# Tuning a nanobody against a PqqD family protein

The target is a PqqD family protein from Rhodobacterales, possibly a single domain of it.

Target sequence: MNYRPFSNCVACDYADGIAVLNLQTNIYYSLDPVGATVWAALVPGADIATIVAAVTEEFDVTAEVCKPDIESLLSDMATQNLVETFP

Starting nanobody (both chains are numbered sequentially): QVQLQESGGGLVQAGDSLRLSCAASGRIDSKNPMGWFRQAPGKEREFVAASGRLTYITDSVKGRFTISRNNAKNTVYLQMNSLKPEDTAVYYCVAANGPLSNGPITEDEFDYWGQGTQVTVSS

Every structure and change in binding described here comes from computation, not experiment.

## 1. D59F

Q: Does D59F make the nanobody bind the target better?

A: No, it is predicted to bind worse. Asp59, in CDR2, forms a backbone hydrogen bond with target Asn26 and rests against Asn26 and Tyr28. With phenylalanine there, no reliable pose emerges, so the cause is uncertain. The starting sequence remains the working design, the one each mutant is built on and compared with.

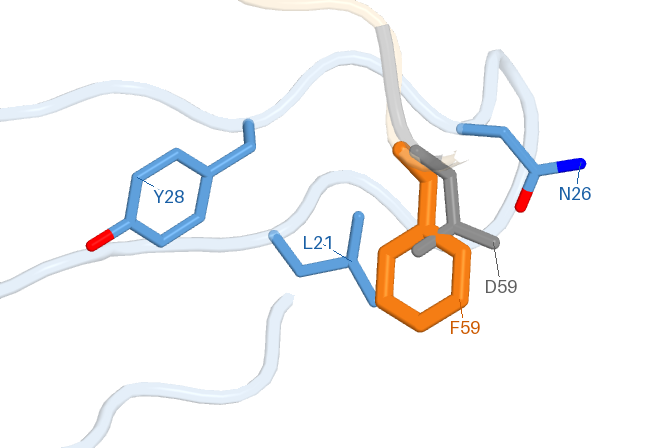
D59F near target Leu21, Asn26 and Tyr28, with the old side chain gray, the new one orange and target residues blue. The close-ups each come from a single predicted structure, whose polar contacts are dashed; some don't hold up in repeat predictions, and the text doesn't count them.

## 2. R53N+L54I

Q: How would R53N+L54I, both in CDR2, change the interaction?

A: It likely wouldn't change it, the prediction says. Arg53 lies along a target helix and makes a salt bridge with Asp76, whereas asparagine hydrogen-bonds to Ser72 and Asp76. Ile54 keeps leucine's contact with target Tyr29 but trades Asp76 and Gln80 for Leu31. Binder Lys31 also gains a salt bridge with target Asp69. Gains and losses may cancel, and neither substitution is kept.

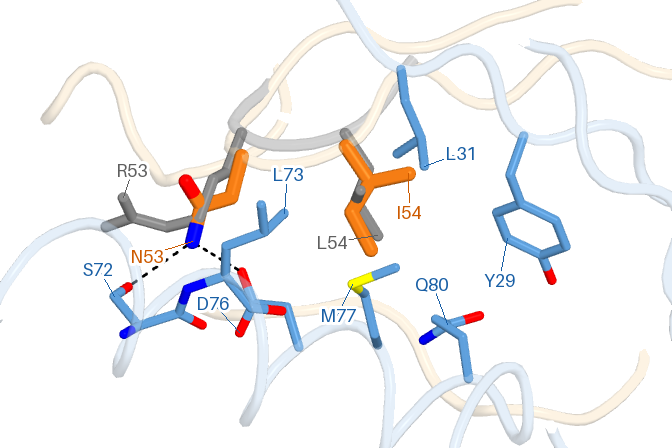
R53N+L54I with target Tyr29, Leu31, Ser72, Asp76 and Gln80.

## 3. T55Y

Q: For the T55Y mutant, which way does binding move?

A: Downward: predicted binding deteriorates. Thr55, in CDR2, sits against target Ser30, and their backbones share a hydrogen bond. The tyrosine mutant cannot be placed with confidence, perhaps because a ring is too bulky where the chains run so close. Thr55 stays.

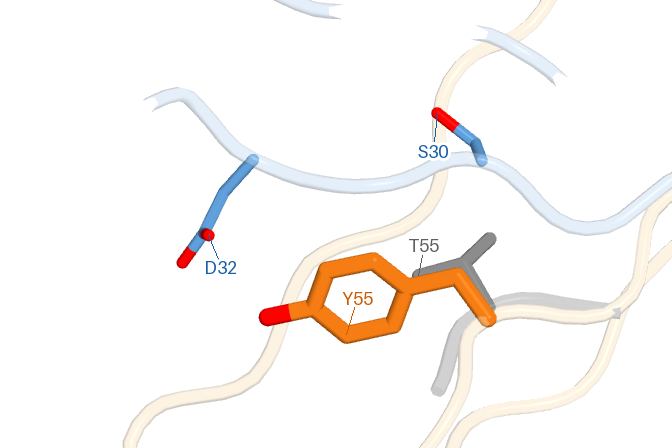
T55Y beside target Ser30 and Asp32.

## 4. T55E

Q: Does T55E improve binding?

A: No, modelled binding is weaker, again without a dependable pose. Glutamate is slimmer than tyrosine but still longer than threonine, and its charge may be unwelcome on an acidic target. It is dropped.

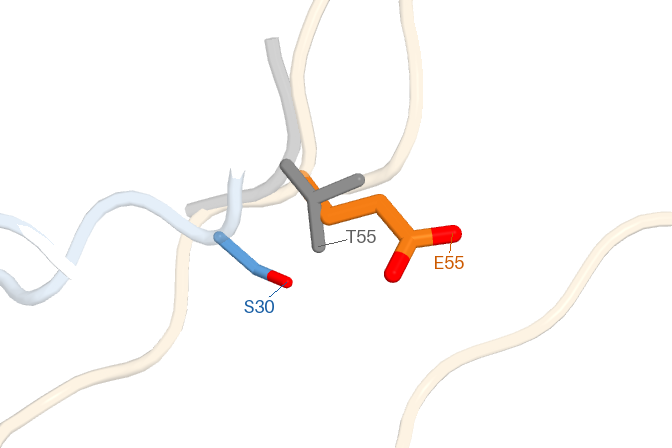
T55E laid onto the earlier design's pose, next to target Ser30.

## 5. Y56M

Q: How would Y56M affect the interaction?

A: It is expected to strengthen it. Tyr56, in CDR2, touches target Ile27, Tyr29 and Gln80. Methionine keeps the first two and lets go of Gln80. A flexible, nonpolar chain may settle against this hydrophobic patch more easily than a large ring. Y56M enters the working design.

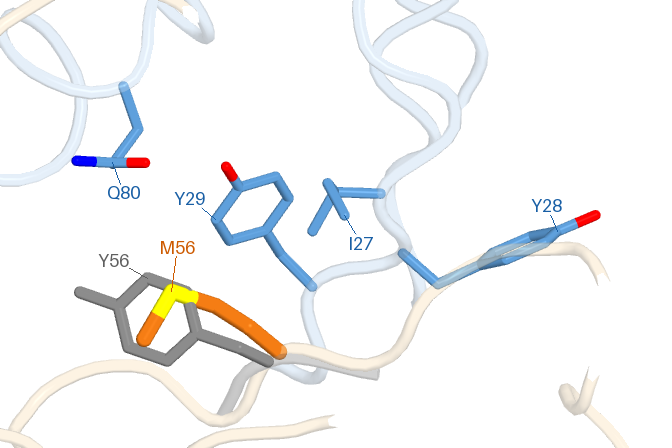
Y56M with target Ile27, Tyr28, Tyr29 and Gln80.

## 6. G103P

Q: In which direction does G103P shift binding?

A: Upward: computed binding improves. Gly103, in CDR3, only grazes target Thr25, Thr79 and Asn81, while proline nestles against Gln80 and Asn81 at the end of the helix. Its ring adds contact surface and may also stiffen the loop, lowering the cost of ordering it. G103P is carried forward.

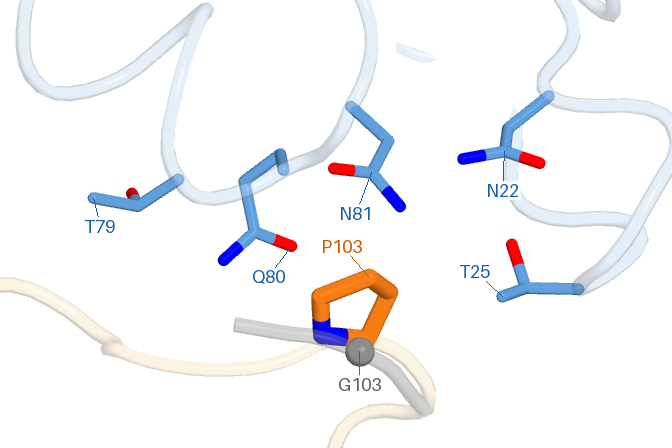
G103P near target Thr25, Thr79, Gln80 and Asn81.

## 7. A96S

Q: Does A96S make the nanobody bind better?

A: No, predicted binding stays about the same. Neither alanine nor serine at this CDR3 position makes lasting contact with the target, so the added hydroxyl has no evident partner there. Ala96 stays.

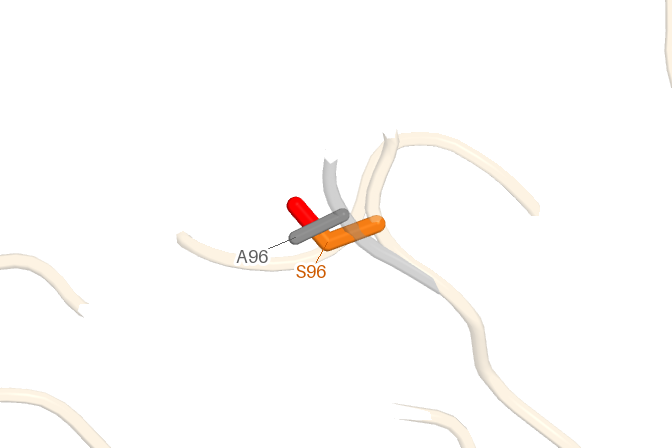
A96S, with no target residue close enough to draw.

## 8. R53G

Q: What would R53G do to the interaction?

A: It would weaken it greatly, according to the model. Arginine covers target Ser72, Leu73 and Asp76 and pairs with the aspartate's charge. Glycine merely brushes Asp76, and binder Ile105 also loses target Ile27. Unlike the earlier asparagine, glycine offers the helix no replacement hydrogen bonds, which probably contributes. Arg53 is retained.

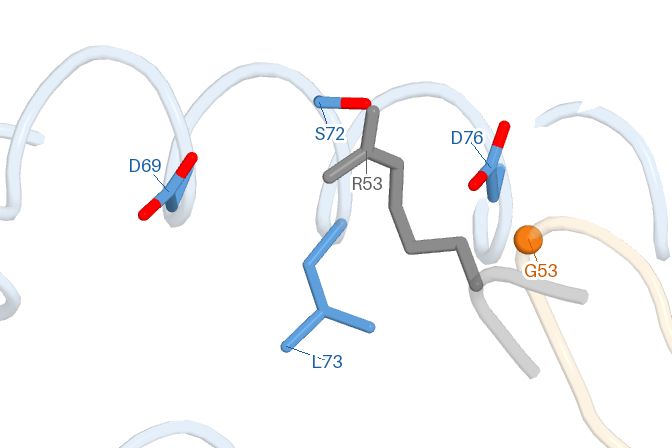
R53G facing target Asp69, Ser72, Leu73 and Asp76.

## 9. M56V

Q: For the M56V mutant, which way does binding go?

A: Sharply downward, in the prediction. Valine touches target Ile27 and Tyr29 just as methionine does, so the local contacts don't explain the drop. Elsewhere, binder Phe47 loses target Ile27 and binder Pro103 loses target Asn81, hinting that valine subtly changes how the nanobody sits. Met56 stays.

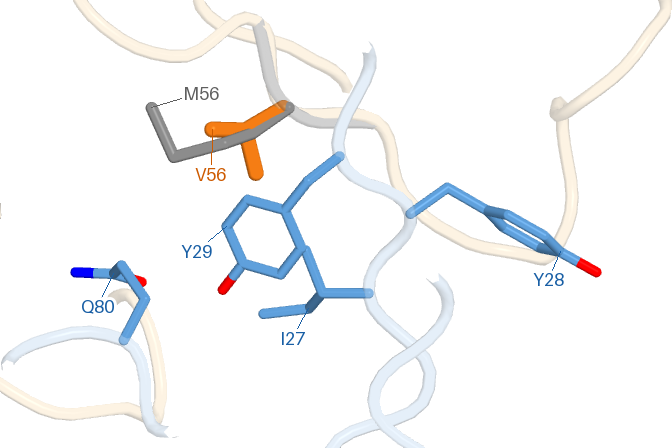
M56V with target Ile27, Tyr28, Tyr29 and Gln80.

## 10. L100I

Q: Does L100I raise binding?

A: No, it is predicted to bind far worse. The backbone of Leu100, in CDR3, hydrogen-bonds to target Thr79, and with isoleucine that bond moves to Gln80. Branching closer to the backbone may reshape the loop, though so small a contact change hardly accounts for the loss. Leu100 is kept.

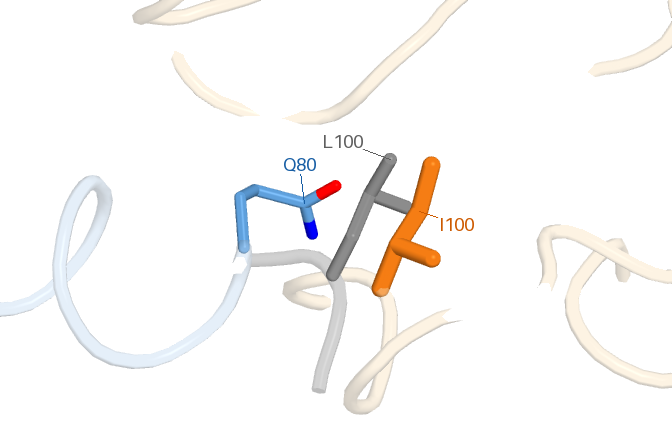
L100I next to target Gln80.

## 11. M56P

Q: How would M56P change the interaction?

A: It is predicted to strengthen it. Proline keeps methionine's contact with target Tyr29 but gives up Ile27, as does binder Ile105. Meanwhile, binder Leu54 and Leu100 both come to rest on target Gln80. Since valine is also small and fared poorly, size alone cannot be the reason; proline may hold CDR2 in a favorable shape. Pro56 joins the working design.

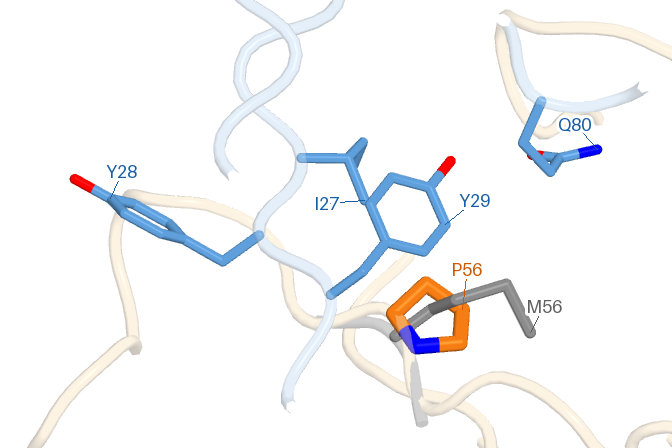
M56P with target Ile27, Tyr28, Tyr29 and Gln80.

## 12. T55I

Q: Which direction does binding take with T55I?

A: Steeply downward, as computed. Isoleucine keeps the backbone pairing with target Ser30 and adds another hydrogen bond to it, but the pose shifts. Binder Arg53 leaves target Ser72 and Asp76 for a salt bridge with Asp32, and binder Phe47 comes off target Ile27. New contacts with target Leu31 and Asp69 apparently don't compensate. Thr55 stays.

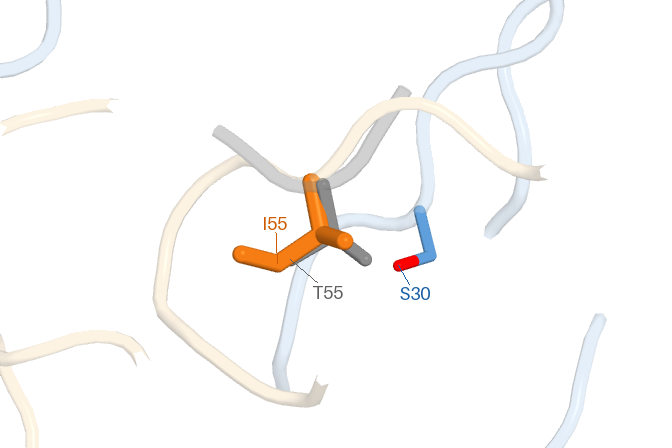
T55I beside target Ser30.

## 13. T55Y

Q: With Pro56 and Pro103 now in place, does T55Y improve binding?

A: No, modelled binding is much worse. Threonine pairs with the backbone of target Ser30, while tyrosine once more yields no trustworthy pose. The prolines don't seem to make room for a ring, and the mutant is discarded.

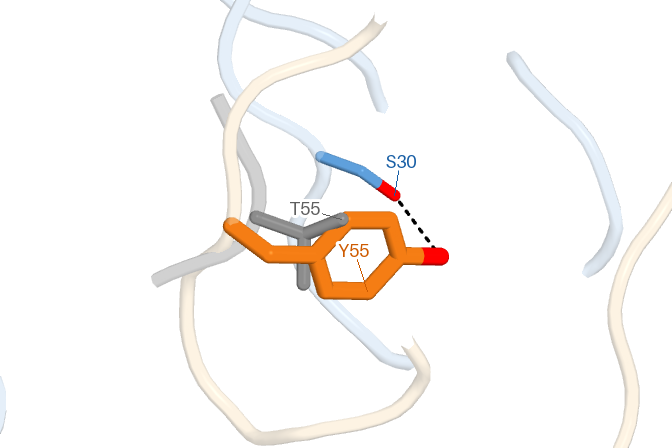
T55Y next to target Ser30.

## 14. P56W

Q: How would P56W alter the interaction?

A: It is expected to weaken it severely. Proline sits against target Tyr29, whereas the tryptophan mutant has no convincing placement. Tryptophan may both crowd the site and remove proline's backbone restraint, but neither idea can be checked without a pose. Pro56 remains.

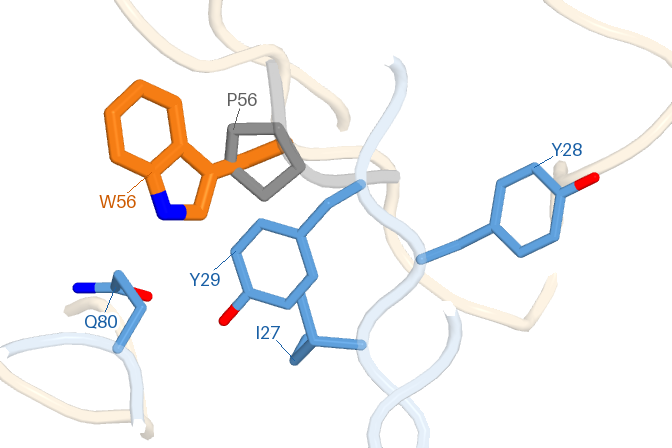
P56W with target Ile27, Tyr28, Tyr29 and Gln80.

## 15. I57N

Q: For the I57N mutant, which way does binding move?

A: Far downward, by prediction. Ile57, in CDR2, pairs its backbone with target Tyr28. Asparagine preserves that bond, leans on Tyr28 and hydrogen-bonds to Ser30. Yet the pose shifts much as with T55I: binder Arg53 abandons target Ser72 and Asp76 for Asp32, and binder Phe47 loses target Ile27. The new polar contact may pull the loop out of position. Ile57 stays.

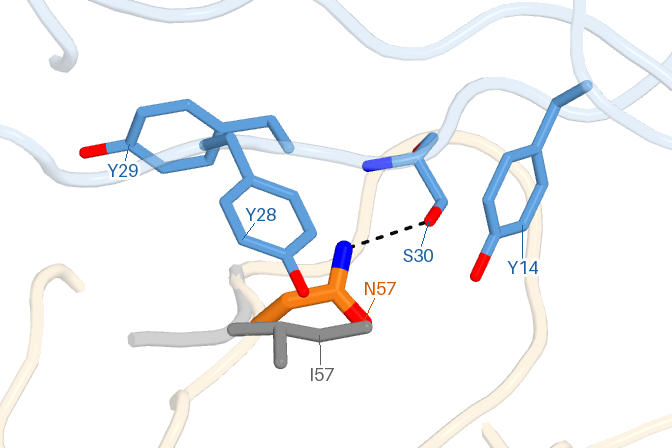
I57N among target Tyr14, Tyr28, Tyr29 and Ser30.

## 16. L100I+I105L

Q: Does L100I+I105L, both in CDR3, give better binding?

A: No, computed binding is worse. Leu105 makes firmer contact with target Ile27 than isoleucine did, but Ile100 only skims Gln80, where leucine sat snugly. Binder Pro104 gains target Gln80 while Pro103 loses Asn81. The result fits the earlier L100I loss, though the separate effect of I105L is unknown. Neither is kept.

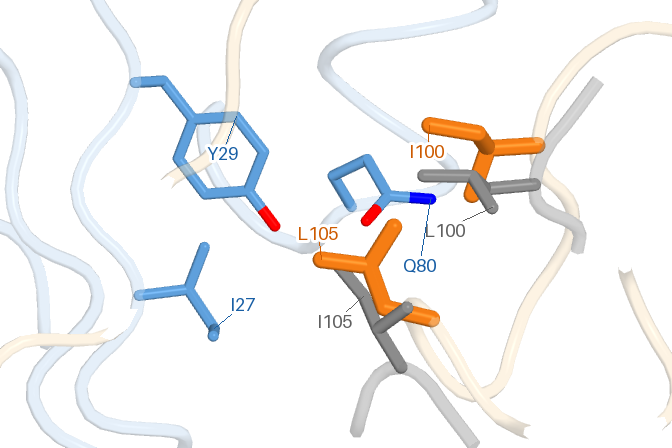
L100I+I105L with target Ile27, Tyr29 and Gln80.

## 17. R53Y+D59Y

Q: What would R53Y+D59Y do to the interaction?

A: It is predicted to weaken it markedly. Tyr53 still covers the target helix and hydrogen-bonds to Asp69, but cannot form the Asp76 salt bridge. Tyr59 keeps the backbone bond to target Asn26 and reaches Leu21, yet loses aspartate's packing and hydrogen bond with Tyr28. Framework Lys62 also parts from target Tyr14. The extra packing elsewhere seems a poor trade for these losses, although neither substitution can be blamed individually. Both are dropped.

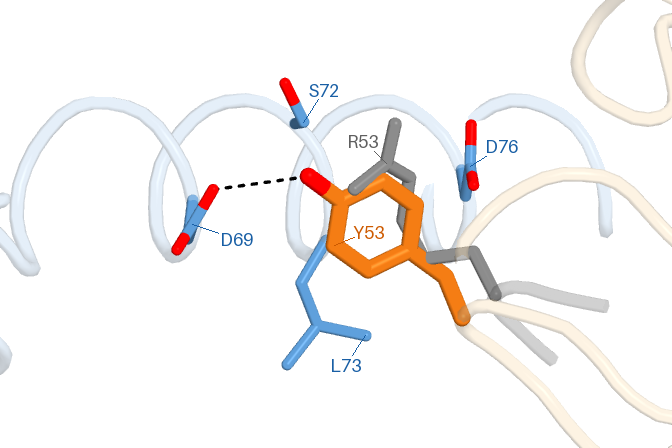
R53Y facing target Asp69, Ser72, Leu73 and Asp76.

## 18. K31T+N102G

Q: In which direction does K31T+N102G shift binding?

A: Upward: predicted binding improves. Position 31, in CDR1, has no stable target contact before or after, and position 102, in CDR3, stays at the fringe of target Thr79 and Gln80. The contacts don't explain the gain. Glycine might ease the turn before binder Pro103, but the credit belongs to the pair, and both enter the working design.

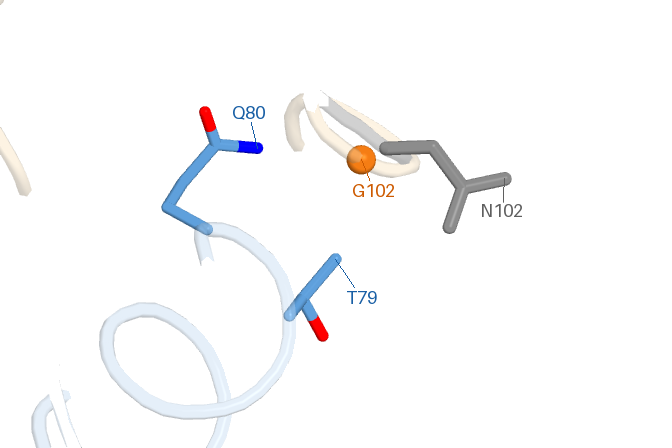
N102G near target Thr79 and Gln80.

## 19. T55I

Q: With Thr31 and Gly102 in place, does T55I make the nanobody bind better?

A: No, it is again predicted to bind far worse. The backbone pairing with target Ser30 survives, but the pose slips. Binder Arg53 swaps target Ser72 and Asp76 for Asp32, and binder Phe47 loses target Ile27. Every replacement tried for Thr55 is larger and lacks its short, polar side chain, suggesting a tight fit. Thr55 stays.

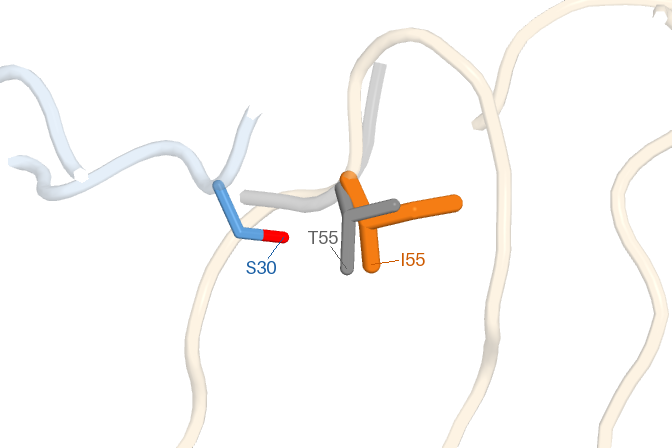
T55I against target Ser30.

## What the target wants from a binder

The best design carries K31T+Y56P+N102G+G103P. It has a confidently modelled interface and is predicted to bind far better than the starting nanobody.

Final sequence: QVQLQESGGGLVQAGDSLRLSCAASGRIDSTNPMGWFRQAPGKEREFVAASGRLTPITDSVKGRFTISRNNAKNTVYLQMNSLKPEDTAVYYCVAANGPLSGPPITEDEFDYWGQGTQVTVSS

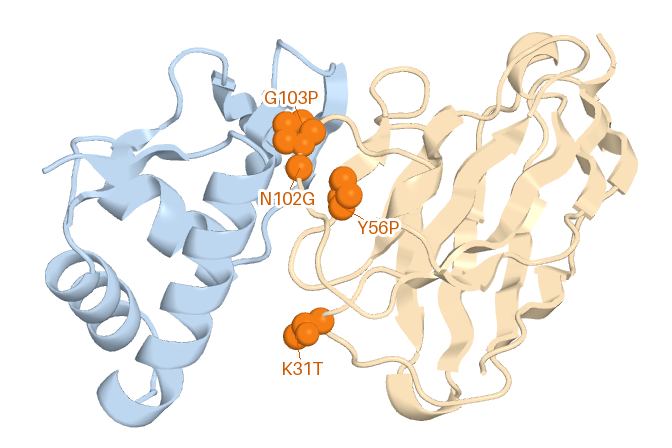
The final complex, with the target pale blue, the binder pale orange and side chains that differ from the start as orange spheres.

The predictions favor a CDR2 that runs along the target's strand, with binder Thr55, Ile57 and Asp59 making backbone hydrogen bonds to target Ser30, Tyr28 and Asn26. They prefer small, polar threonine at 55, nonpolar isoleucine at 57 and compact aspartate at 59. Between these, proline does best at 56, against target Tyr29. From the framework, aromatic Phe47 covers target Ile27, and Lys62 lies against Tyr14 and Tyr28.

On the helix, the modelled interface favors a side chain at binder position 53 that can bond to target Asp76, with arginine the one retained, and hydrophobic Leu54 beside it. At the helix's end, it favors binder Leu100 on target Gln80 and binder Pro103 on Gln80 and Asn81, along with the Thr31 and Gly102 pair.

The predictions argue against larger residues at 55, valine or tryptophan at 56, asparagine at 57, aromatic rings at 59, glycine at 53 and isoleucine at 100. They also disfavor new contacts that come at the price of a shifted pose, particularly one that draws binder Arg53 off the helix and Phe47 away from target Ile27.